The target was a protein-tyrosine-phosphatase from an unclassified Geomicrobium, with the sequence: MVAVLFVCLGNICRSPMAEAIFRSQVSEAGLLNEVDIDSAGTGHWHIGKPAHDGTLGLLKQKQIAHDDLIARQVTRDDLKKYDLVIAMDEQNFSDLQNMRKVEDDVEISLLLDYLPEQRDKNVPDPYFTGDFEEVYALISESCENLLADVRNRWLVS

The starting design was an 89-residue minibinder: SEAEKARIAAELDVQLDAIDNEIFGYFMQIYNGTIDILATEADAKKLRARIEAIKARAREIESSEMTDYSGWALYAVNLLLARLEELQQ

Computed backbone of the complex, before any changes:
């Protein structure tokens, strides 16, 4: 069992999209019982609210399950509980590293580190750019490579 | 009463949701290239006045301390104002 947490600013656009896409890919690989998946935000504003309509609409269009995408704030306990914490952008990454303690075993990475030819390692926030399709494309490809890494490093049979 | 405070907070959250949707709508119009309201100085002035009114309302709601959600509206509207300033240069 490996636990993966996706983190963005608000937990309404990018990280819930990543959670849903990755869960769909894990399900298609037959690995839902091996991988625990969630998302959270560094900000507190949207706690308890559903994912943004733009994210839900895109997931519906792509026929990806999107039930129970409810915003929450990332906590210190998340850094003890999860094996992999995946930041959507460099600010998210910095905030997570500031929460982390030296004794923590958690691995914190940028999602776009899983796209080595991508120069900009920031998934743009579609709330402010308006472009949900661009975000979907970046997240979907990155998550396929993330799943391959998870299989190789944690799910060795 | 606590019930009345909860009812007021829920109503203010509805108003903040409407503000949030309007702000997001402007970001989408910029992205889609359909925002023609910067075509003239009069249109740009009208848009900026509307956005400043939204900001003033969000500040008023924040000062009431009835809901935590107003901080996002203020954050988002300030980014929108900065974006519009950038586009007019």

The site on the target combined helical residues, including the aromatic Tyr127, Phe128 and Phe132, with the loop residues Leu9, His44, Trp45, His46, Lys49, His52, Gly130 and Asp131. The binder faced it with helices 1 and 3. All structures and outcomes described here were computed, and no affinity was measured. Each round edited the best design so far, called the parent, and was compared with it.

Round 1 combined Met28Glu with Trp72Tyr, and computed binding fell sharply. In the parent, Met28 on helix 1 lay against the target's Gly130, while Trp72 on helix 3 nestled among the target's Trp45, His46, Tyr127 and Phe128. The variant could not be placed reliably on the target. A smaller ring may have filled that aromatic cluster poorly, or a carboxylate may have been unwelcome near the target's Asp131, but the edits were not separated.

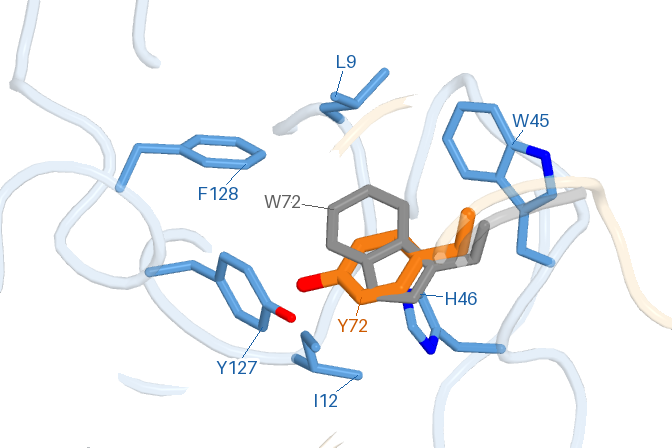
Trp72Tyr overlaid on the parent's pose, with the old side chain in gray, the new one in orange, and target residues including Trp45, His46, Tyr127 and Phe128 in blue. These views use one predicted model apiece and draw its polar contacts as dashes; only those that persist from model to model count as bonds in the text.

Round 2 introduced Ala76Lys, which was predicted to bind far worse. Ala76 on helix 3 had rested against the target's Tyr127, and with lysine no dependable complex emerged. A space suited to a methyl group probably could not hold a long, charged chain.

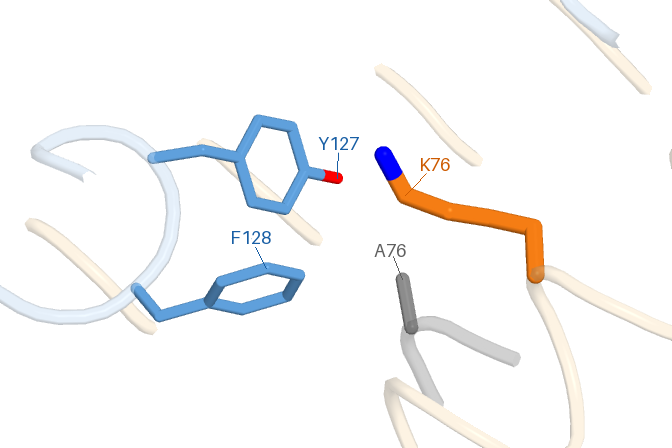
Ala76Lys overlaid on the parent's pose, beside target Tyr127 and Phe128.

In round 3, Phe24Asn produced a large predicted loss. Phe24 on helix 1 had met the rings of the target's His52, Tyr127 and Phe132. The variant's placement was uncertain, plausibly because a short polar amide could not replace that broad nonpolar surface.

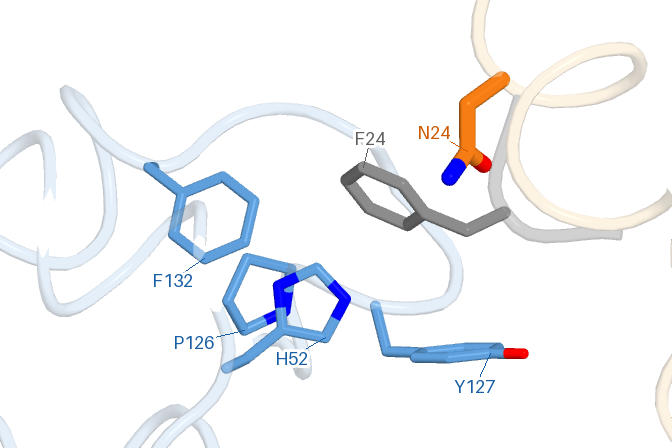
Phe24Asn overlaid on the parent's pose, with target His52, Pro126, Tyr127 and Phe132.

Round 4 paired Asp17Thr with Trp72Asp, and the variant was expected to be a much weaker binder. The edits removed both the salt bridge from Asp17 on helix 1 to the target's Lys49 and the indole ring within the aromatic cluster. No convincing binding mode remained, and either change could have contributed.

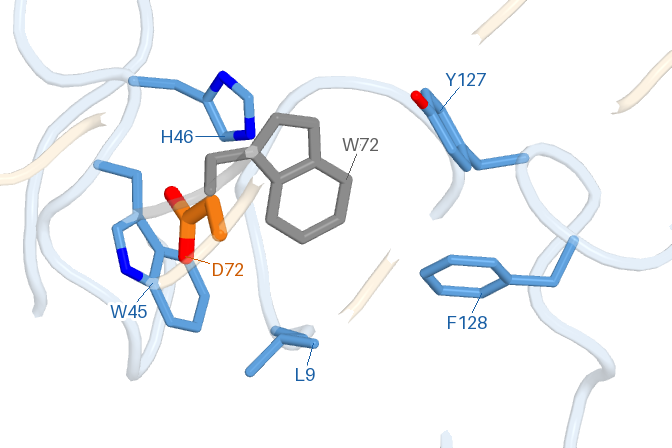
Trp72Asp overlaid on the parent's pose, among target Trp45, His46, Tyr127 and Phe128.

With Phe24Tyr in round 5, computed binding went down steeply. The edit added only a hydroxyl to the ring touching the target's His52, Tyr127 and Phe132, yet the complex became unreliable. The pocket may have lacked the room or a hydrogen-bonding partner for that group.

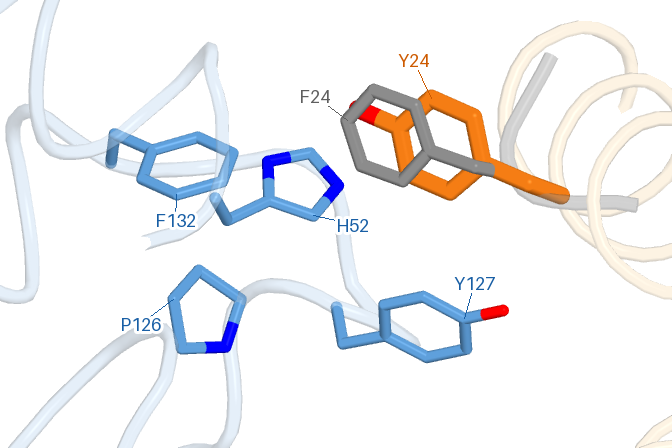
Phe24Tyr with target His52, Pro126, Tyr127 and Phe132.

Round 6 combined Asp17Glu with Glu65Arg and gave a predicted gain. Asp17 had formed a salt bridge with the target's Lys49, whereas the longer Glu17 held no persistent contact. Binder position 65, in a loop, had no lasting contact with the target before or after. The contacts therefore did not explain the gain, and neither edit could be credited alone. Both were carried forward in the new parent.

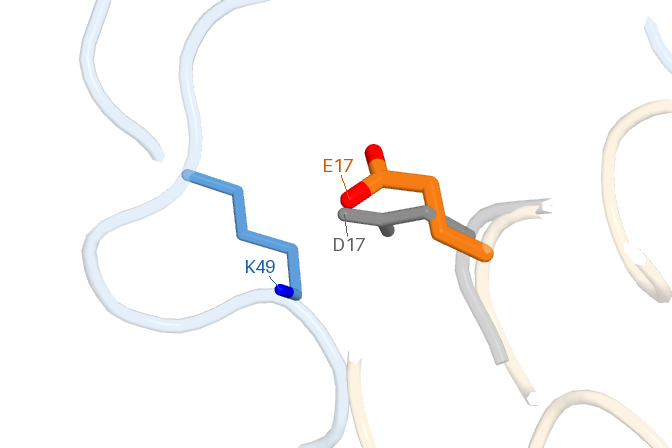
Asp17Glu with target Lys49.

Round 7 applied Ala76Lys to this parent, and the result was again predicted to bind far worse. The close fit of alanine against the target's Tyr127 gave way to an uncertain complex, reinforcing the inference that lysine's bulk or charge did not suit this spot.

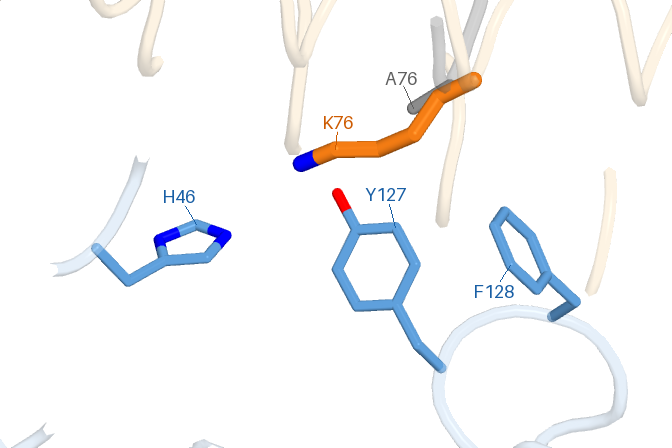
Ala76Lys with target His46, Tyr127 and Phe128.

Round 8 tested Trp72Asp alone, at a large predicted loss. Without the indole against the target's Trp45, His46, Tyr127 and Phe128, the binder found no reliable position. This edit was thus damaging without the accompanying change of round 4, probably because a small carboxylate covered little surface and was costly to remove from water.

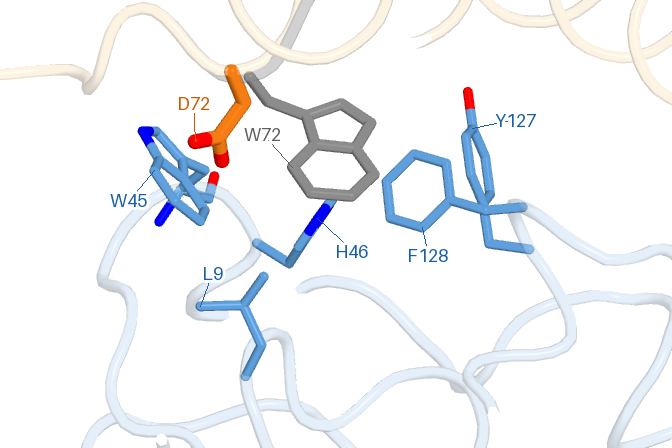
Trp72Asp superposed on the parent's pose, near target Leu9, Trp45, His46, Tyr127 and Phe128.

In round 9, Asp68Glu and Tyr75Trp together lowered computed binding greatly. On helix 3, Asp68 had touched the target's His44, and Tyr75 had lain against the target's Leu9 and Phe128. Both replacements were chemically similar but larger, so crowding might account for the poorly defined complex, although the responsible position was not isolated.

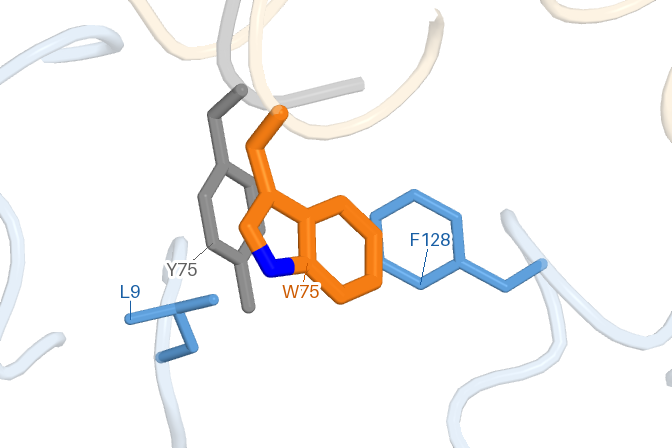
Tyr75Trp superposed on the parent's pose, beside target Leu9 and Phe128.

The round 10 variant, Phe24Arg, was expected to be a far weaker binder. A flexible, charged chain replaced the ring beside the target's His52, Tyr127 and Phe132, and no trustworthy arrangement was found. Together with the asparagine and tyrosine results, this suggested a need for a nonpolar group of about phenylalanine's shape.

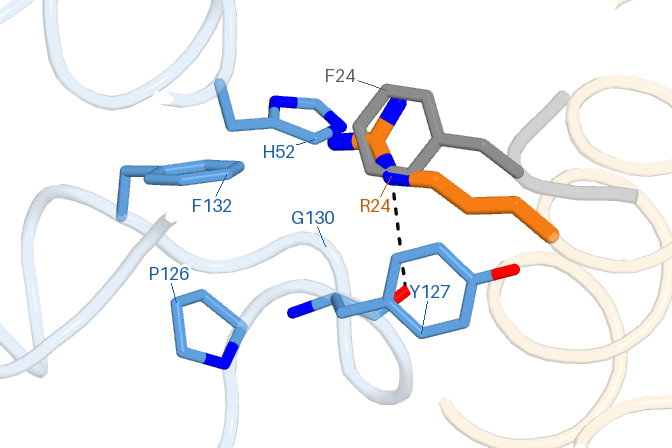
Phe24Arg with target His52, Pro126, Tyr127, Gly130 and Phe132.

Round 11 joined Trp72His to Leu79Arg, and a large predicted loss followed. Histidine offered the aromatic cluster a smaller, more polar ring, while arginine put a charge where Leu79 on helix 3 had made nonpolar contact with the target's Phe128. Either change could explain why the binder no longer settled convincingly.

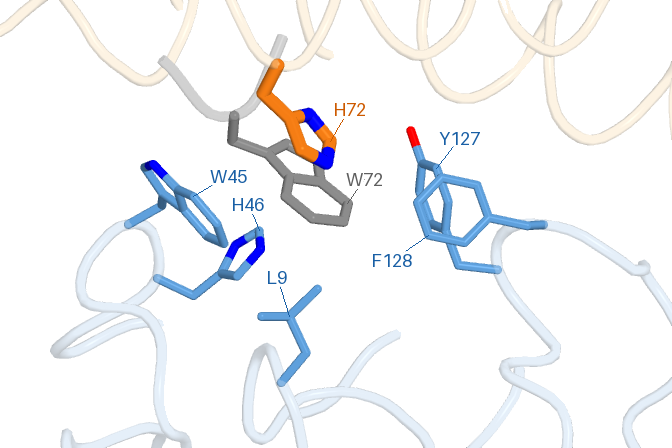
Trp72His overlaid on the parent's pose, among target Trp45, His46, Tyr127 and Phe128.

In round 12, the design with Trp72Glu and Arg83Lys was predicted to bind much worse. Arg83 on helix 3 had only grazed the target's Phe128, and lysine preserved its charge. Exchanging the well-embedded Trp72 for an acid seemed the likelier cause of the unreliable complex, by analogy with round 8, but this edit was not tested alone.

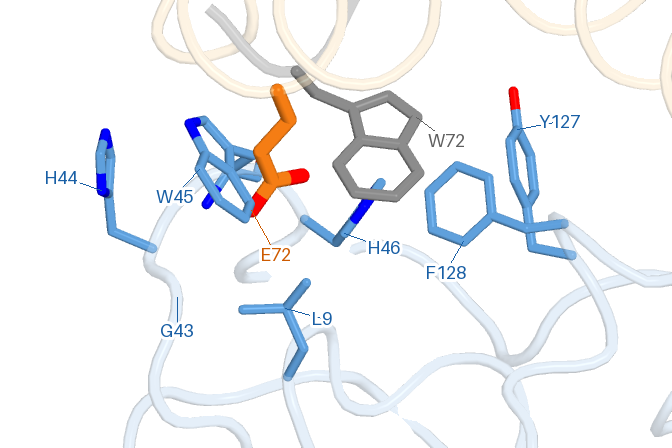
Trp72Glu overlaid on the parent's pose, near target His44, Trp45, His46, Tyr127 and Phe128.

Round 13 paired Tyr31Lys with Trp72Glu, and computed binding dropped far below the parent's. Tyr31 on helix 1 had lain over the target's Gly130 and Asp131, hydrogen bonding to the latter, and Trp72 had occupied the aromatic cluster. The new contacts could not be assigned with confidence, nor the loss divided between the edits.

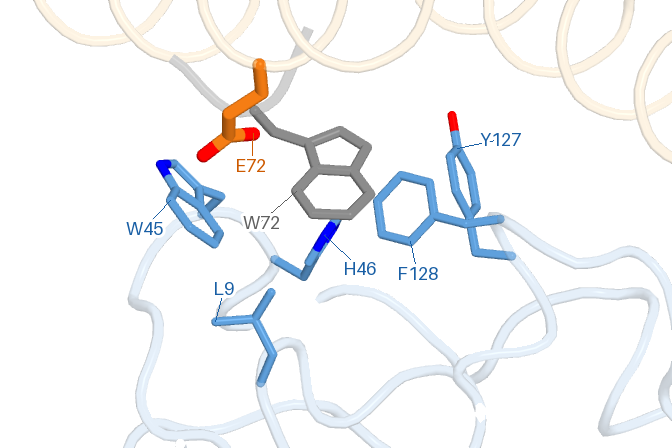
Trp72Glu superposed on the parent's pose, with target Leu9, Trp45, His46, Tyr127 and Phe128.

Round 14 repeated Phe24Tyr on the current parent, and the predicted loss was again large. The fit against the target's His52, Tyr127 and Phe132 was not reliably recovered. In both backgrounds, an aromatic ring at this position was apparently insufficient if it carried a hydroxyl.

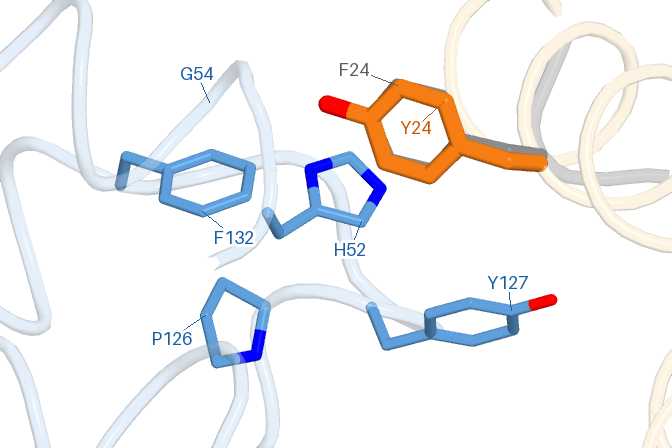
Phe24Tyr with target His52, Gly54, Pro126, Tyr127 and Phe132.

Round 15 introduced Gly71Asn, which was expected to give a weaker binder. This helix 3 position brushed the target's Trp45 with either residue. The added amide gained no new contact, and the contacts left the decline unexplained.

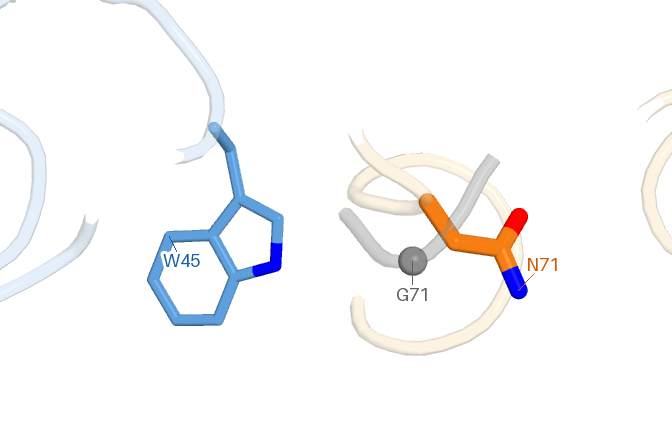
Gly71Asn beside target Trp45.

In round 16, Asp20Glu sent computed binding sharply down. Asp20 on helix 1 had pressed against the target's Tyr127 and hydrogen bonded to it, including through a backbone atom. Glutamate kept the charge but yielded no dependable complex, suggesting that one extra methylene spoiled the hydrogen-bond geometry.

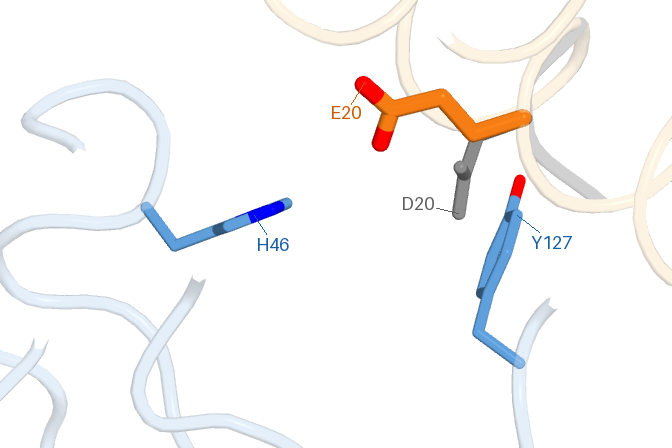
Asp20Glu overlaid on the parent's pose, with target His46 and Tyr127.

Round 17 combined Asp20Val with Ile23Thr, and the design was predicted to bind far worse. Valine's side chain could not reproduce aspartate's hydrogen bonding to the target's Tyr127, which Ile23, also on helix 1, had touched only lightly. The variant's placement was doubtful, consistent with a need for Asp20, though threonine may have contributed.

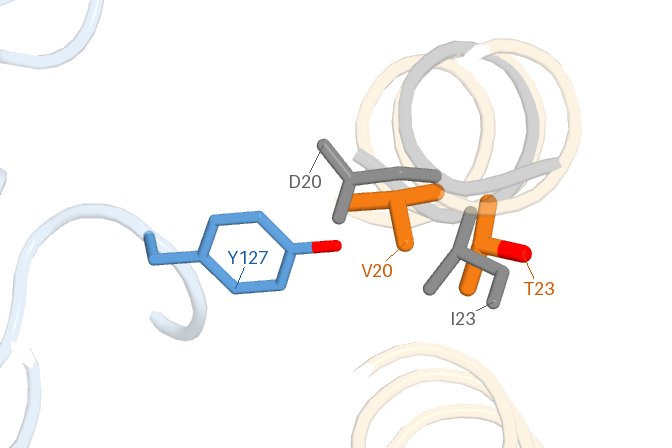
Asp20Val and Ile23Thr overlaid on the parent's pose, beside target Tyr127.

Round 18 tested Tyr31Lys alone, and computed binding went up. Lys31 still lay along the target's Gly130 and Asp131, but without tyrosine's hydrogen bond. A positive charge near Asp131 may have helped, although no salt bridge appeared there. Elsewhere, the binder's Asp13 gained a salt bridge to the target's Lys49, and the binder's Tyr75 gained contact with the target's Trp45. The edit was kept, and its outcome pointed to Trp72Glu as the likely source of the loss in round 13.

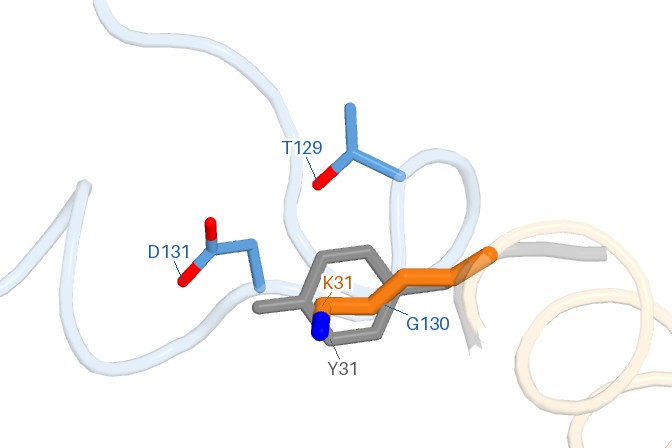
Tyr31Lys with target Thr129, Gly130 and Asp131.

The best design overall carried Asp17Glu, Tyr31Lys and Glu65Arg. Its interface was modelled with confidence, and it was predicted to bind far better than the starting design. Its sequence was: SEAEKARIAAELDVQLEAIDNEIFGYFMQIKNGTIDILATEADAKKLRARIEAIKARAREIESSRMTDYSGWALYAVNLLLARLEELQQ

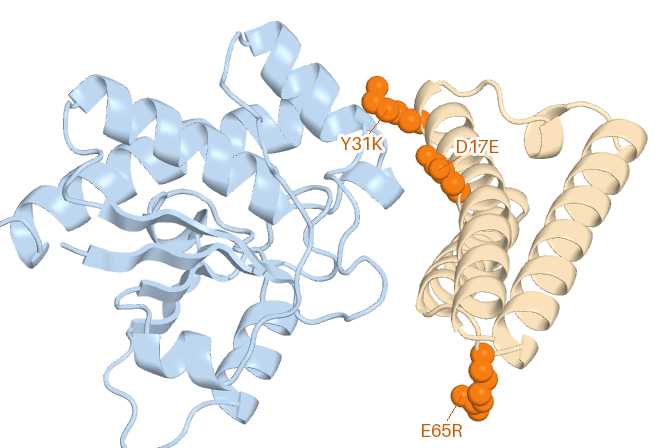
The whole final complex, with the target in pale blue, the binder in pale orange and the side chains that differ from the start as orange spheres.

The predictions favored a binder that closely surrounded the target's Tyr127 and the neighboring rings. The best-supported binder positions were Trp72, a large aromatic in the cluster around the target's Trp45 and Phe128; Phe24, a ring with no polar group; Asp20, a short hydrogen-bonding acid; and Ala76, a small nonpolar side chain. The binder's Ile23, Phe27, Met28, Tyr75 and Leu79 supplied further packing, but none was tested alone. At the edge of the interface, lysine was favored over tyrosine at binder position 31, near the target's Asp131, and the binder's Asp13 paired with the target's Lys49. The predictions argued against polar or charged replacements for Phe24, an acid in place of Trp72, a longer acid at position 20, lysine at position 76 and, less severely, asparagine in place of Gly71. Smaller rings at position 72 also fared poorly, though they were tried only alongside other edits.